# Fitting an antibody to the helices of UPF0291 protein C0604_09685

The starting design is an antibody Fv that the calculation cannot place with confidence on its target, UPF0291 protein C0604_09685 from the Terrabacteria group. All structures and outcomes here come from computed predictions of the interface, not from measurements.

Target sequence: MKEKERLDRINQLARKQKSEGLSEEEKKEQKILREEYLKAFRKQFRQQLDSIRIVDEKDKNKGMN

Starting design: VH: QVQLVESGGGLVQPGGSLRLSCAASGFTFSNSAMSWVRQAPGKGLEWVSAILPYVDITYYADSVKGRFTISRDNSKNTLYLQMNSLRAEDTAVYYCARIGFGYDEYLTFDVWGQGTLVTVSS VL: QSALTQPASVSGSPGQSITISCTGTSSDIGGYNGVSWYQQHPGKAPKLMIYGDSSRASGVSNRFSGSKSGNTASLTISGLQAGDEADYYCSSEKGKEVSAVFGTGTKVEIK

Computed backbone of the complex, before any changes:
């Protein structure tokens, strides 16, 4: 399944869940698609902690801005 | 510099509503998962809600399900929390936090705002 | 929704080492979910110190170390300093979704 198709289906199921609820098969599909999305998303941002940090202003004064 | 700034807190009566905003800067907001975490006065941290980018996937603590709605507007780099049917136990400082994933995909809250106070009192 | 259990306070003398425990269940700490630790000074926002059980966030002193065994995670602060006086919270992902549980919090006091 292409990434765009996965995103569209996830959003479609979310709308249906809010309006009429999901069948048992649709609940299983939703779980799989959400897990696949989350896994890919986590992998995409695995180094974020090392590259983006707010420096404390007190510590920054020693190192110059 | 990476920064999160909350606003919209205030005094409200039980049963009332408030909308919190969180303005983000210094990173690509549209690609980030975001969260609200609250802290009642003199108490510990309590996770409230999370939202993923690009998909309608939201998560809520049981204590707020059906009353709170998390949303985002990527064109304004802003995260929202709509709080309805407010109760005294919702009184807290509300923090906006960025969800980070470290090496091996561990969940963290790697950027925090300074918080906005919500007081629910008769 | 249960908080992870932490001692209410831990104290130590300057230069000593202290350890803060964080106990949960097999559905959070005891699973494959990484534990993170946050430092909070009075009136300030929390700051990420440790993630993934034992990895230090960028710019965090190597005096802070984390570990995990079974359903219990630990934060050790060595070379205790006045600036370490704060509240400390553990956190773990619950289940396989983007949801978290925090510990009850531990006040670290320097005596």
């Amino acid at each position: 399944m292409k990434e765009k198709e996965r995103l569209d289906r996830i959003n479609q199921l979310a709308r249906k869940q809010k309006s009429e609820g999901l069948s048992e098969e649709e609940k299983k599909e939703q779980k799989i698609l959400r897990e696949e999305y989350l896994k890919a998303f986590r992998k995409q941002f695995r180094q974020q902690l090392d590259s983006i940090r707010i420096v404390d202003e007190k510590d920054k004064n020693k190192g110059m801005n | 510099q990476v920064q999160l700034v909350e606003s919209g807190g205030g005094l409200v009566q039980p049963g009332g509503s408030l909308r919190l905003s969180c303005a983000a800067s210094g990173f690509t907001f549209s690609n980030s998962a975001m969260s609200w975490v609250r802290q009642a006065p003199g108490k510990g941290l309590e996770w409230v809600s999370a939202i993923l980018p690009y998909v309608d996937i939201t998560y809520y603590a049981d204590s707020v399900k059906g009353r709170f709605t998390i949303s985002r507007d990527n064109s304004k780099n802003t995260l929202y929390l709509q709080m309805n049917s407010l109760r005294a136990e919702d009184t807290a400082v509300y923090y906006c936090a960025r969800i980070g994933f470290g090496y091996d995909e561990y969940l963290t809250f790697d950027v925090w705002g300074q918080g906005t106070l919500v007081t629910v009192s008769s | 929704q249960s908080a992870l259990t932490q001692p209410a306070s831990v104290s130590g003398s300057p230069g000593q080492s202290i350890t803060i425990s964080c106990t949960g269940t097999s559905s959070d700490i005891g699973g494959y979910n990484g534990v993170s630790w946050y430092q909070q000074h009075p009136g300030k926002a929390p700051k990420l110190m440790i993630y993934g059980d034992s990895s230090r966030a960028s710019g965090v002193s190597n005096r802070f170390s984390g570990s995990k065994s079974g359903n219990t995670a630990s934060l050790t602060i060595s070379g205790l300093q006045a600036g370490d006086e704060a509240d400390y919270y553990c956190s773990s992902e619950k289940g396989k979704e983007v949801s978290a549980v925090f510990g009850t919090g531990t006040k670290v006091e320097i005596k």

The prefixes H: and L: mark the antibody's heavy and light chains, and unprefixed residues belong to the target. Numbering runs sequentially along each chain. Each variant is built from the best design so far, the incumbent, and its swaps carry forward only if it takes that design's place.

## Heavy and light loops

Q: The first variant combines H:Y54G in CDR-H2, H:F101Y in CDR-H3 and L:K96D in CDR-L3. Without a reliable starting pose, the old residues have no assignable partners. How does the prediction respond?

A: The modelled interface improves, and this variant becomes the incumbent. H:Tyr101 rests against Phe41, Arg42 and Phe45, while H:Gly54 grazes Leu7 and Tyr37. L:Asp96 sits near Glu35, a potentially repulsive pairing. Removing a bulky ring at H:54 may let CDR-H2 settle against the target, but no swap can be credited alone.

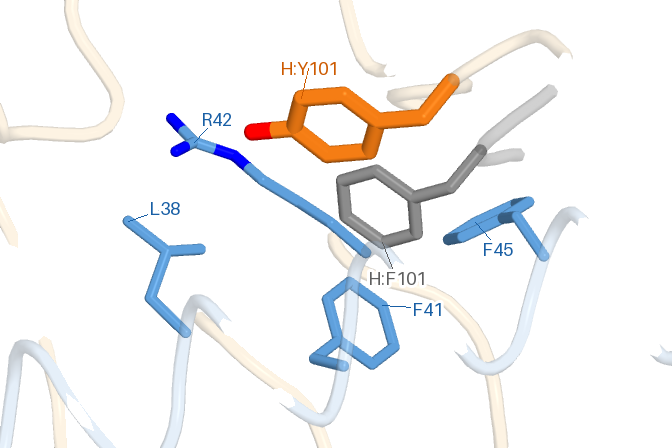
H:F101Y beside Leu38, Phe41, Arg42 and Phe45, with the old side chain gray, the new one orange and target residues blue. Throughout, dashed lines are the polar contacts of just the one model drawn; the text counts only contacts that most of the models share.

Q: H:G100V enlarges a glycine that brushes Phe45, L:D96N neutralizes the charge near Glu35, and L:E97K reverses a charge in slight contact with Arg42. What follows?

A: Predicted binding is reduced, and the pose becomes too uncertain to assign new contacts. Any relief near Glu35 may be outweighed by a lysine facing the positive Arg42, or by a branched valine crowding CDR-H3.

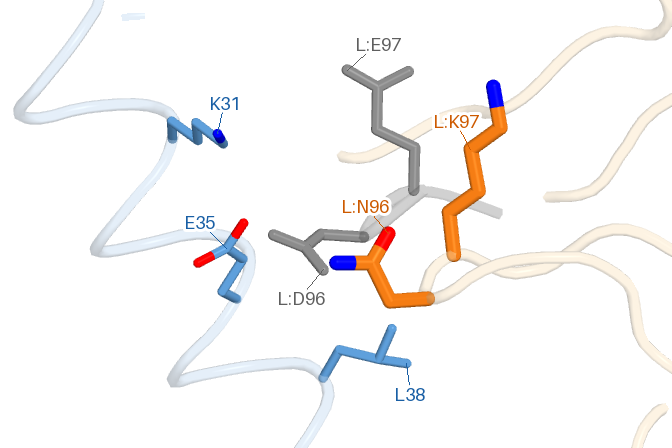
L:D96N and L:E97K with target residues Lys31, Glu35 and Leu38.

## CDR-H2 and its neighbors

Q: H:Leu52 lies against Tyr37, Leu38 and Phe41. H:Tyr59 skims Arg34 and Leu38, and H:Ile99 just reaches Phe45. How do H:L52Y, H:Y59H and H:I99V fare?

A: They are strongly disfavored by the calculation, which finds no dependable pose. Leucine suits this hydrophobic patch, and a larger, rigid tyrosine may not fit, although the other swaps could also contribute.

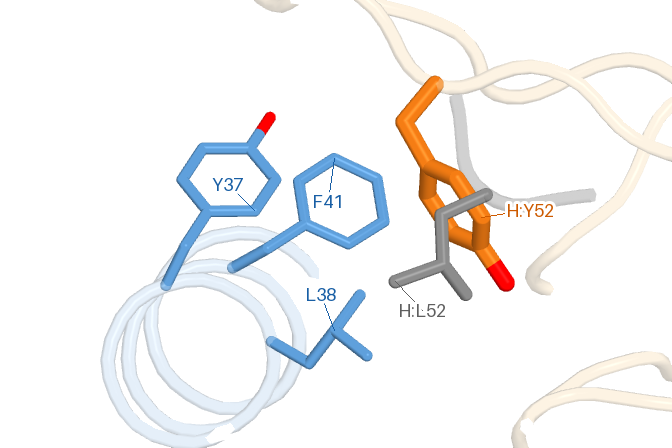
H:L52Y with target residues Tyr37, Leu38 and Phe41.

Q: H:Asp56 forms a salt bridge with Lys18, touches Ala14 and has a backbone hydrogen bond with Asn11. Backbone hydrogen bonds also link H:Thr58 to Arg34 and H:Tyr103 to Arg46, and that tyrosine leans on Arg46 and Leu49. What comes of H:D56G, H:T58D and H:Y103R?

A: The variant is predicted to bind more weakly and cannot be placed reliably. Glycine cannot keep the salt bridge, and arginine brings positive charge toward Arg46. Either is a plausible cost.

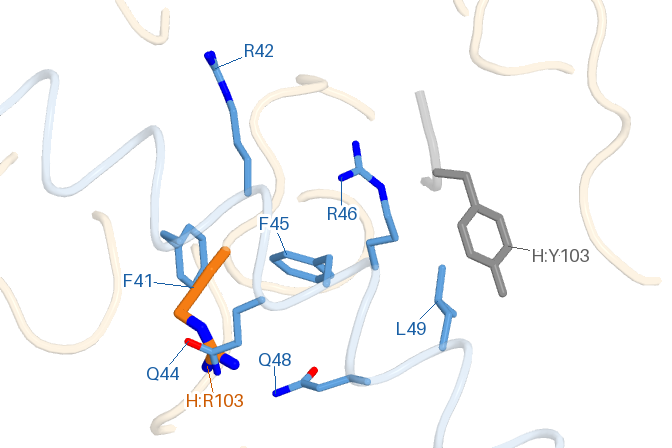
H:Y103R overlaid on the incumbent's pose, among target residues including Phe45, Arg46 and Leu49.

Q: H:D56V replaces the partner of Lys18, H:Y59A removes the ring skimming Arg34 and Leu38, and H:I99R puts a charge where isoleucine grazes Phe45. What is the effect?

A: The modelled interface deteriorates sharply, leaving no trustworthy pose. Valine offers Lys18 no opposite charge, and arginine may be hard to accommodate at the base of CDR-H3.

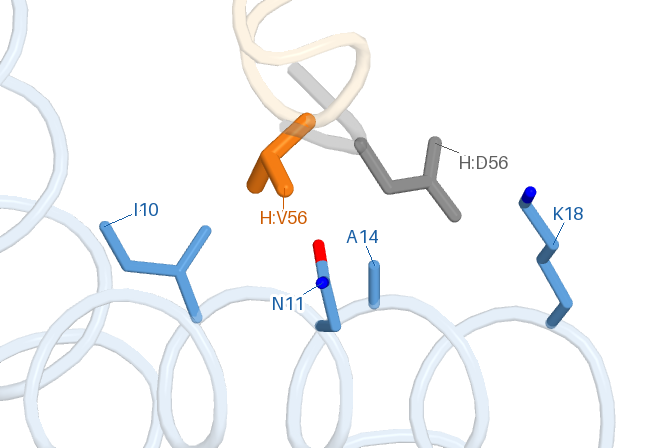
H:D56V overlaid on the incumbent's pose, with Ile10, Asn11, Ala14 and Lys18.

Q: H:V55T and H:D56N roughly preserve side-chain shape. The valine nestles among Leu7, Ile10 and Tyr37, and the aspartate pairs with Lys18. How does this variant compare?

A: Predicted binding is greatly reduced, with no clear placement. Chemistry seems to matter here beyond shape: threonine brings a hydroxyl into a hydrophobic cluster, and asparagine gives up the negative charge.

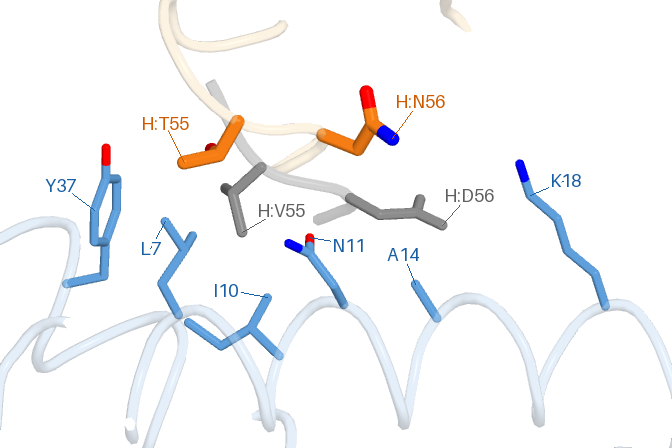
H:V55T and H:D56N with Leu7, Ile10, Asn11, Ala14, Lys18 and Tyr37.

## Around Leu38, Phe41 and Arg42

Q: H:Y59A and L:E97Y alter residues with only glancing contacts, the tyrosine with Arg34 and Leu38 and the glutamate with Arg42. What does the calculation make of them?

A: It strongly disfavors the pair and settles on no firm pose. Such light contacts do not explain so large an effect. The tyrosine may support the loops, or the glutamate may attract Arg42 from a distance.

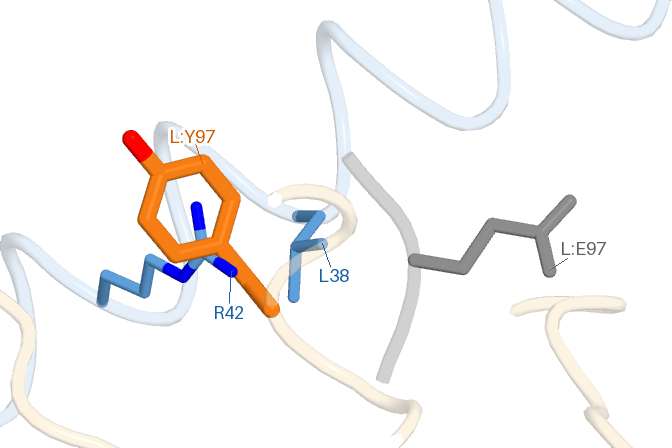
L:E97Y overlaid on the incumbent's pose, with Leu38 and Arg42.

Q: H:Ala33 sits against Phe41, H:Tyr103 against Arg46 and Leu49, and L:Val98 against Leu38. What happens with H:A33F, H:Y103R and L:V98F?

A: This variant is predicted to bind much more weakly, and its position is uncertain. Phenylalanines probably overfill spaces where small side chains already reach the target, while the arginine may again repel Arg46.

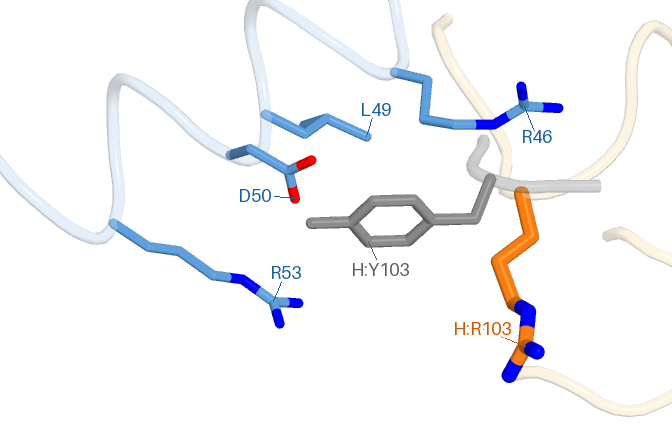
H:Y103R overlaid on the incumbent's pose, with Arg46, Leu49, Asp50 and Arg53.

## Along the helix from Arg34 to Phe45

Q: H:Ser32 has no consistent target partner, H:Ile57 lies against Ile10, Arg34 and Tyr37, and H:Gly100 brushes Phe45. Where do H:S32Y, H:I57M and H:G100S lead?

A: Predicted binding is improved, and all three swaps enter the incumbent. H:Tyr32 and H:Ser100 both press against Phe45, while H:Met57 keeps the isoleucine's partners. H:Tyr59 now rests on Arg34, though H:Pro53 loses a backbone hydrogen bond to Tyr37. Fuller burial of the Phe45 ring is a likely benefit, but the swaps are not tested separately.

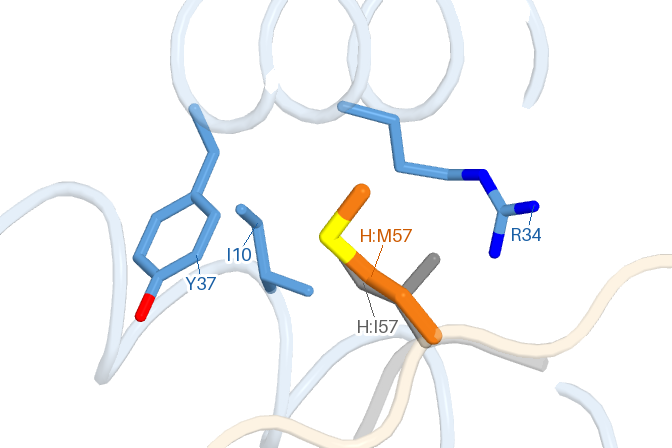
H:I57M with target residues Ile10, Arg34 and Tyr37.

Q: H:Met57 contacts Ile10, Arg34 and Tyr37; H:Tyr101 contacts Phe41, Arg42 and Phe45; and H:Gly102 grazes Phe45, Arg46 and Leu49. How do H:M57L, H:Y101W and H:G102Y perform?

A: The modelled interface deteriorates badly, and no reliable contacts can be read. Enlarging adjacent CDR-H3 residues may push the loop off the helix, and leucine may fit less readily than flexible methionine.

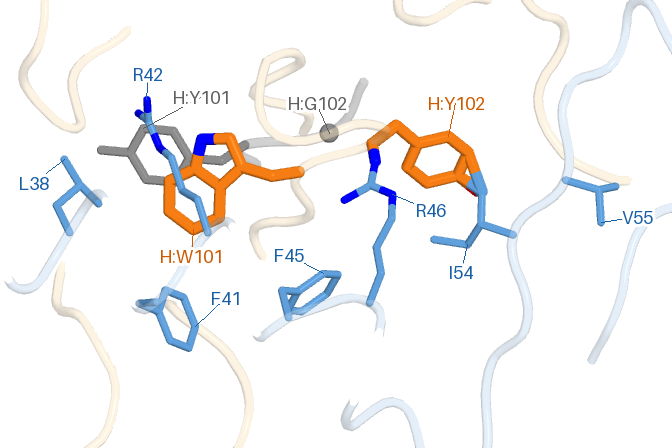
H:Y101W and H:G102Y among target residues including Phe41, Arg42, Phe45 and Arg46.

Q: H:Y59F removes the hydroxyl from the ring resting on Arg34, and L:D96T removes the negative charge beside Glu35. Which way does the prediction move?

A: The variant is disfavored, so the incumbent stays. H:Phe59 still meets Arg34, L:Thr96 lightly contacts Glu35, Leu38 and Arg42, and H:Met57 gains contact with Leu38. These contacts do not explain the decline, but they show that removing an apparent repulsion does not guarantee a better prediction.

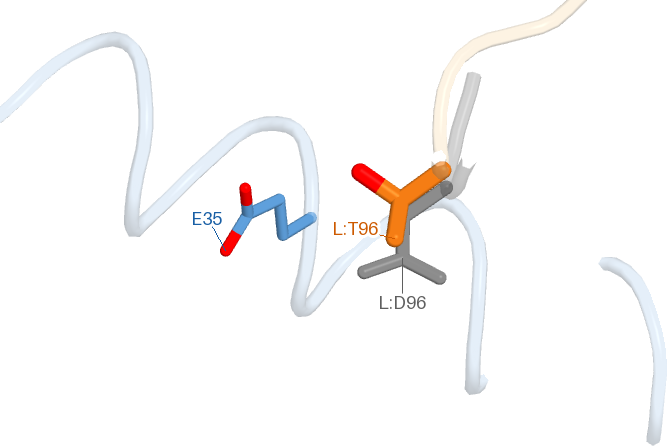
L:D96T beside target residue Glu35.

## Loop turns and the stretch from Phe41 to Ile52

Q: H:Gly54 skims Leu7 and Tyr37, H:Gly102 skims Phe45, Arg46 and Leu49, and the framework residue L:Tyr51 makes no lasting target contact. What results from H:G54P, H:G102P and L:Y51W?

A: Predicted binding falls steeply, and the pose is unresolved. Proline restricts the backbone and lacks an amide hydrogen, so it may forbid loop shapes that glycine allows. An effect of the framework swap cannot be excluded.

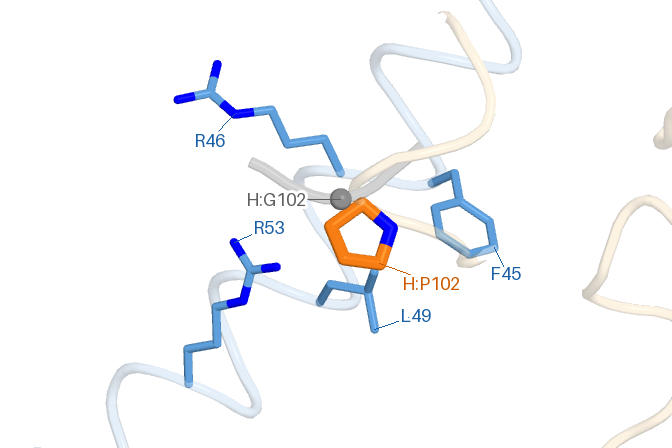
H:G102P overlaid on the incumbent's pose, with Phe45, Arg46, Leu49 and Arg53.

Q: H:Tyr32 covers Phe45, H:Ala33 now grazes Phe41, and H:Glu105 lies along Arg42 and Arg46. How are H:Y32N, H:A33Y and H:E105Q judged?

A: They are heavily disfavored by the calculation, with no convincing placement. Shifting the aromatic ring along CDR-H1 may uncover Phe45 while crowding Phe41, and glutamine removes a charge suited to the arginines.

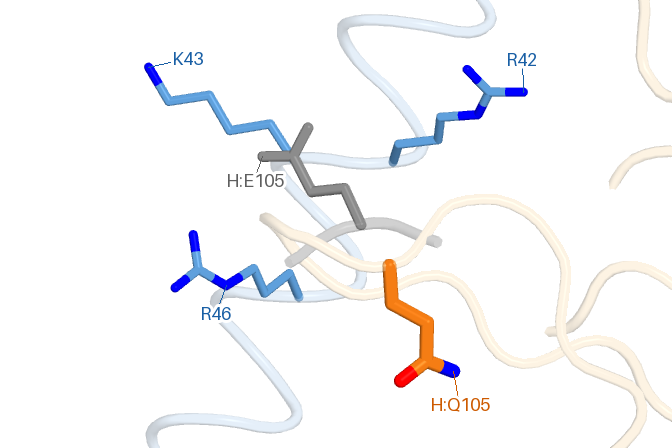
H:E105Q overlaid on the incumbent's pose, with Arg42, Lys43 and Arg46.

Q: H:D56E lengthens the acid paired with Lys18, H:T58D changes a residue with a backbone hydrogen bond to Arg34, and H:Y101H alters the ring against Phe41, Arg42 and Phe45. What is the outcome?

A: Much weaker binding is predicted, without a well-defined pose. Glutamate keeps the charge but may have the wrong reach, and the smaller, more polar histidine may cover the phenylalanines poorly. The role of H:T58D remains unclear.

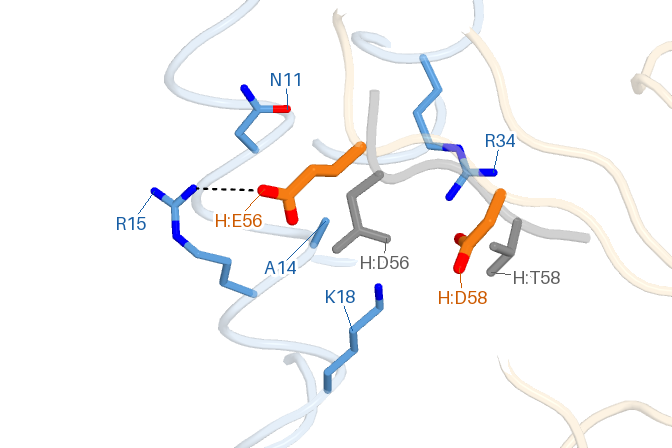
H:D56E and H:T58D with Asn11, Ala14, Arg15, Lys18 and Arg34.

Q: H:Asn31 lightly contacts Phe41, Phe45 and Gln48, and H:Gly102 does the same with Phe45, Arg46 and Leu49. What do H:N31I and H:G102S bring?

A: The variant is predicted to bind far more tightly and becomes the incumbent. H:Ile31 fits against Gln48, Leu49 and Ile52, while H:Ser102 meets Phe45 and forms a backbone hydrogen bond with Arg46. Nearby, H:Thr28 reaches Ile52, H:Asp104 gains a salt bridge with Arg46, and H:Glu105 gains a backbone hydrogen bond with Arg42. Packing is lost between H:Leu52 and Leu38, H:Ser100 and Phe45, and H:Glu105 and Arg46. Isoleucine plausibly extends the hydrophobic contact along the helix while serine helps reseat CDR-H3, though their contributions cannot be separated.

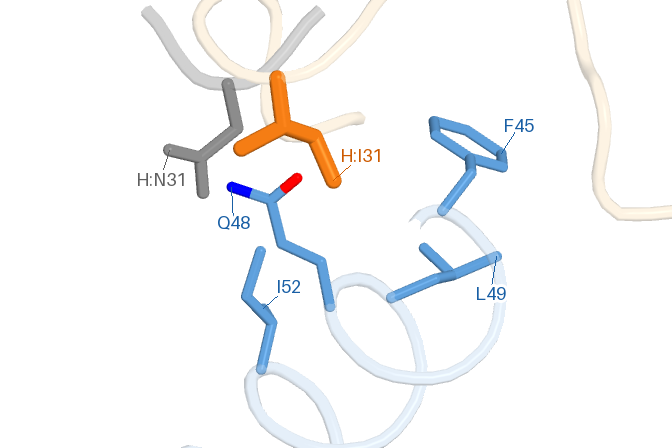
H:N31I with target residues Phe45, Gln48, Leu49 and Ile52.

## The whole interface

The best design overall carries H:N31I, H:S32Y, H:Y54G, H:I57M, H:G100S, H:F101Y, H:G102S and L:K96D. The calculation places it confidently and strongly favors it over the start.

Final design: VH: QVQLVESGGGLVQPGGSLRLSCAASGFTFSIYAMSWVRQAPGKGLEWVSAILPGVDMTYYADSVKGRFTISRDNSKNTLYLQMNSLRAEDTAVYYCARISYSYDEYLTFDVWGQGTLVTVSS VL: QSALTQPASVSGSPGQSITISCTGTSSDIGGYNGVSWYQQHPGKAPKLMIYGDSSRASGVSNRFSGSKSGNTASLTISGLQAGDEADYYCSSEKGDEVSAVFGTGTKVEIK

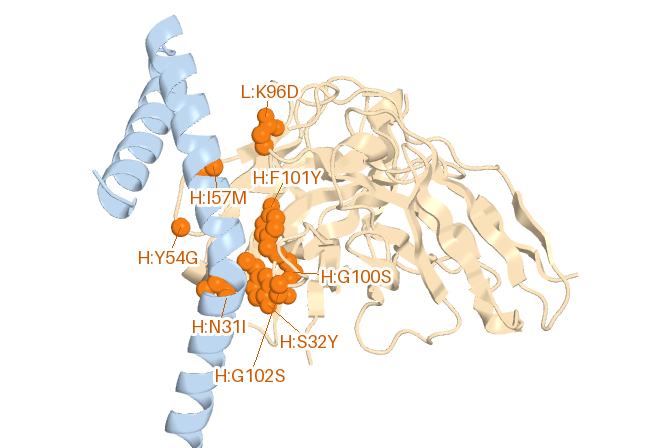
The final complex, with the target pale blue, the binder pale orange and side chains that differ from the start as orange spheres.

Because every variant combines swaps, the preferences of single positions are inferences. The predictions favor hydrophobic cover along the target's helices: H:Val55 and H:Met57 at Ile10 and Tyr37, H:Leu52 at Tyr37, L:Val98 at Leu38, H:Pro53 at Phe41, tyrosines at H:32 and H:101 around Phe45, and H:Ile31 toward Leu49 and Ile52.

Around that core, they favor acids facing the target's positive charges, with H:Asp56 at Lys18, H:Asp104 at Arg46, and L:Glu93 and H:Glu105 at Arg42. H:Thr58 and H:Tyr59 hold Arg34 through a backbone hydrogen bond and packing. Small residues appear to suit the close approaches, namely alanine at H:33, glycine at H:54 and serine at H:100 and H:102.

The predictions disfavor variants that replace H:Asp56 or H:Tyr59, even conservatively, or that make H:55 polar. They also argue against positive charge at H:99, H:103 or L:97, aromatic bulk at H:33, H:52, H:102 or L:98, and proline at H:54 or H:102.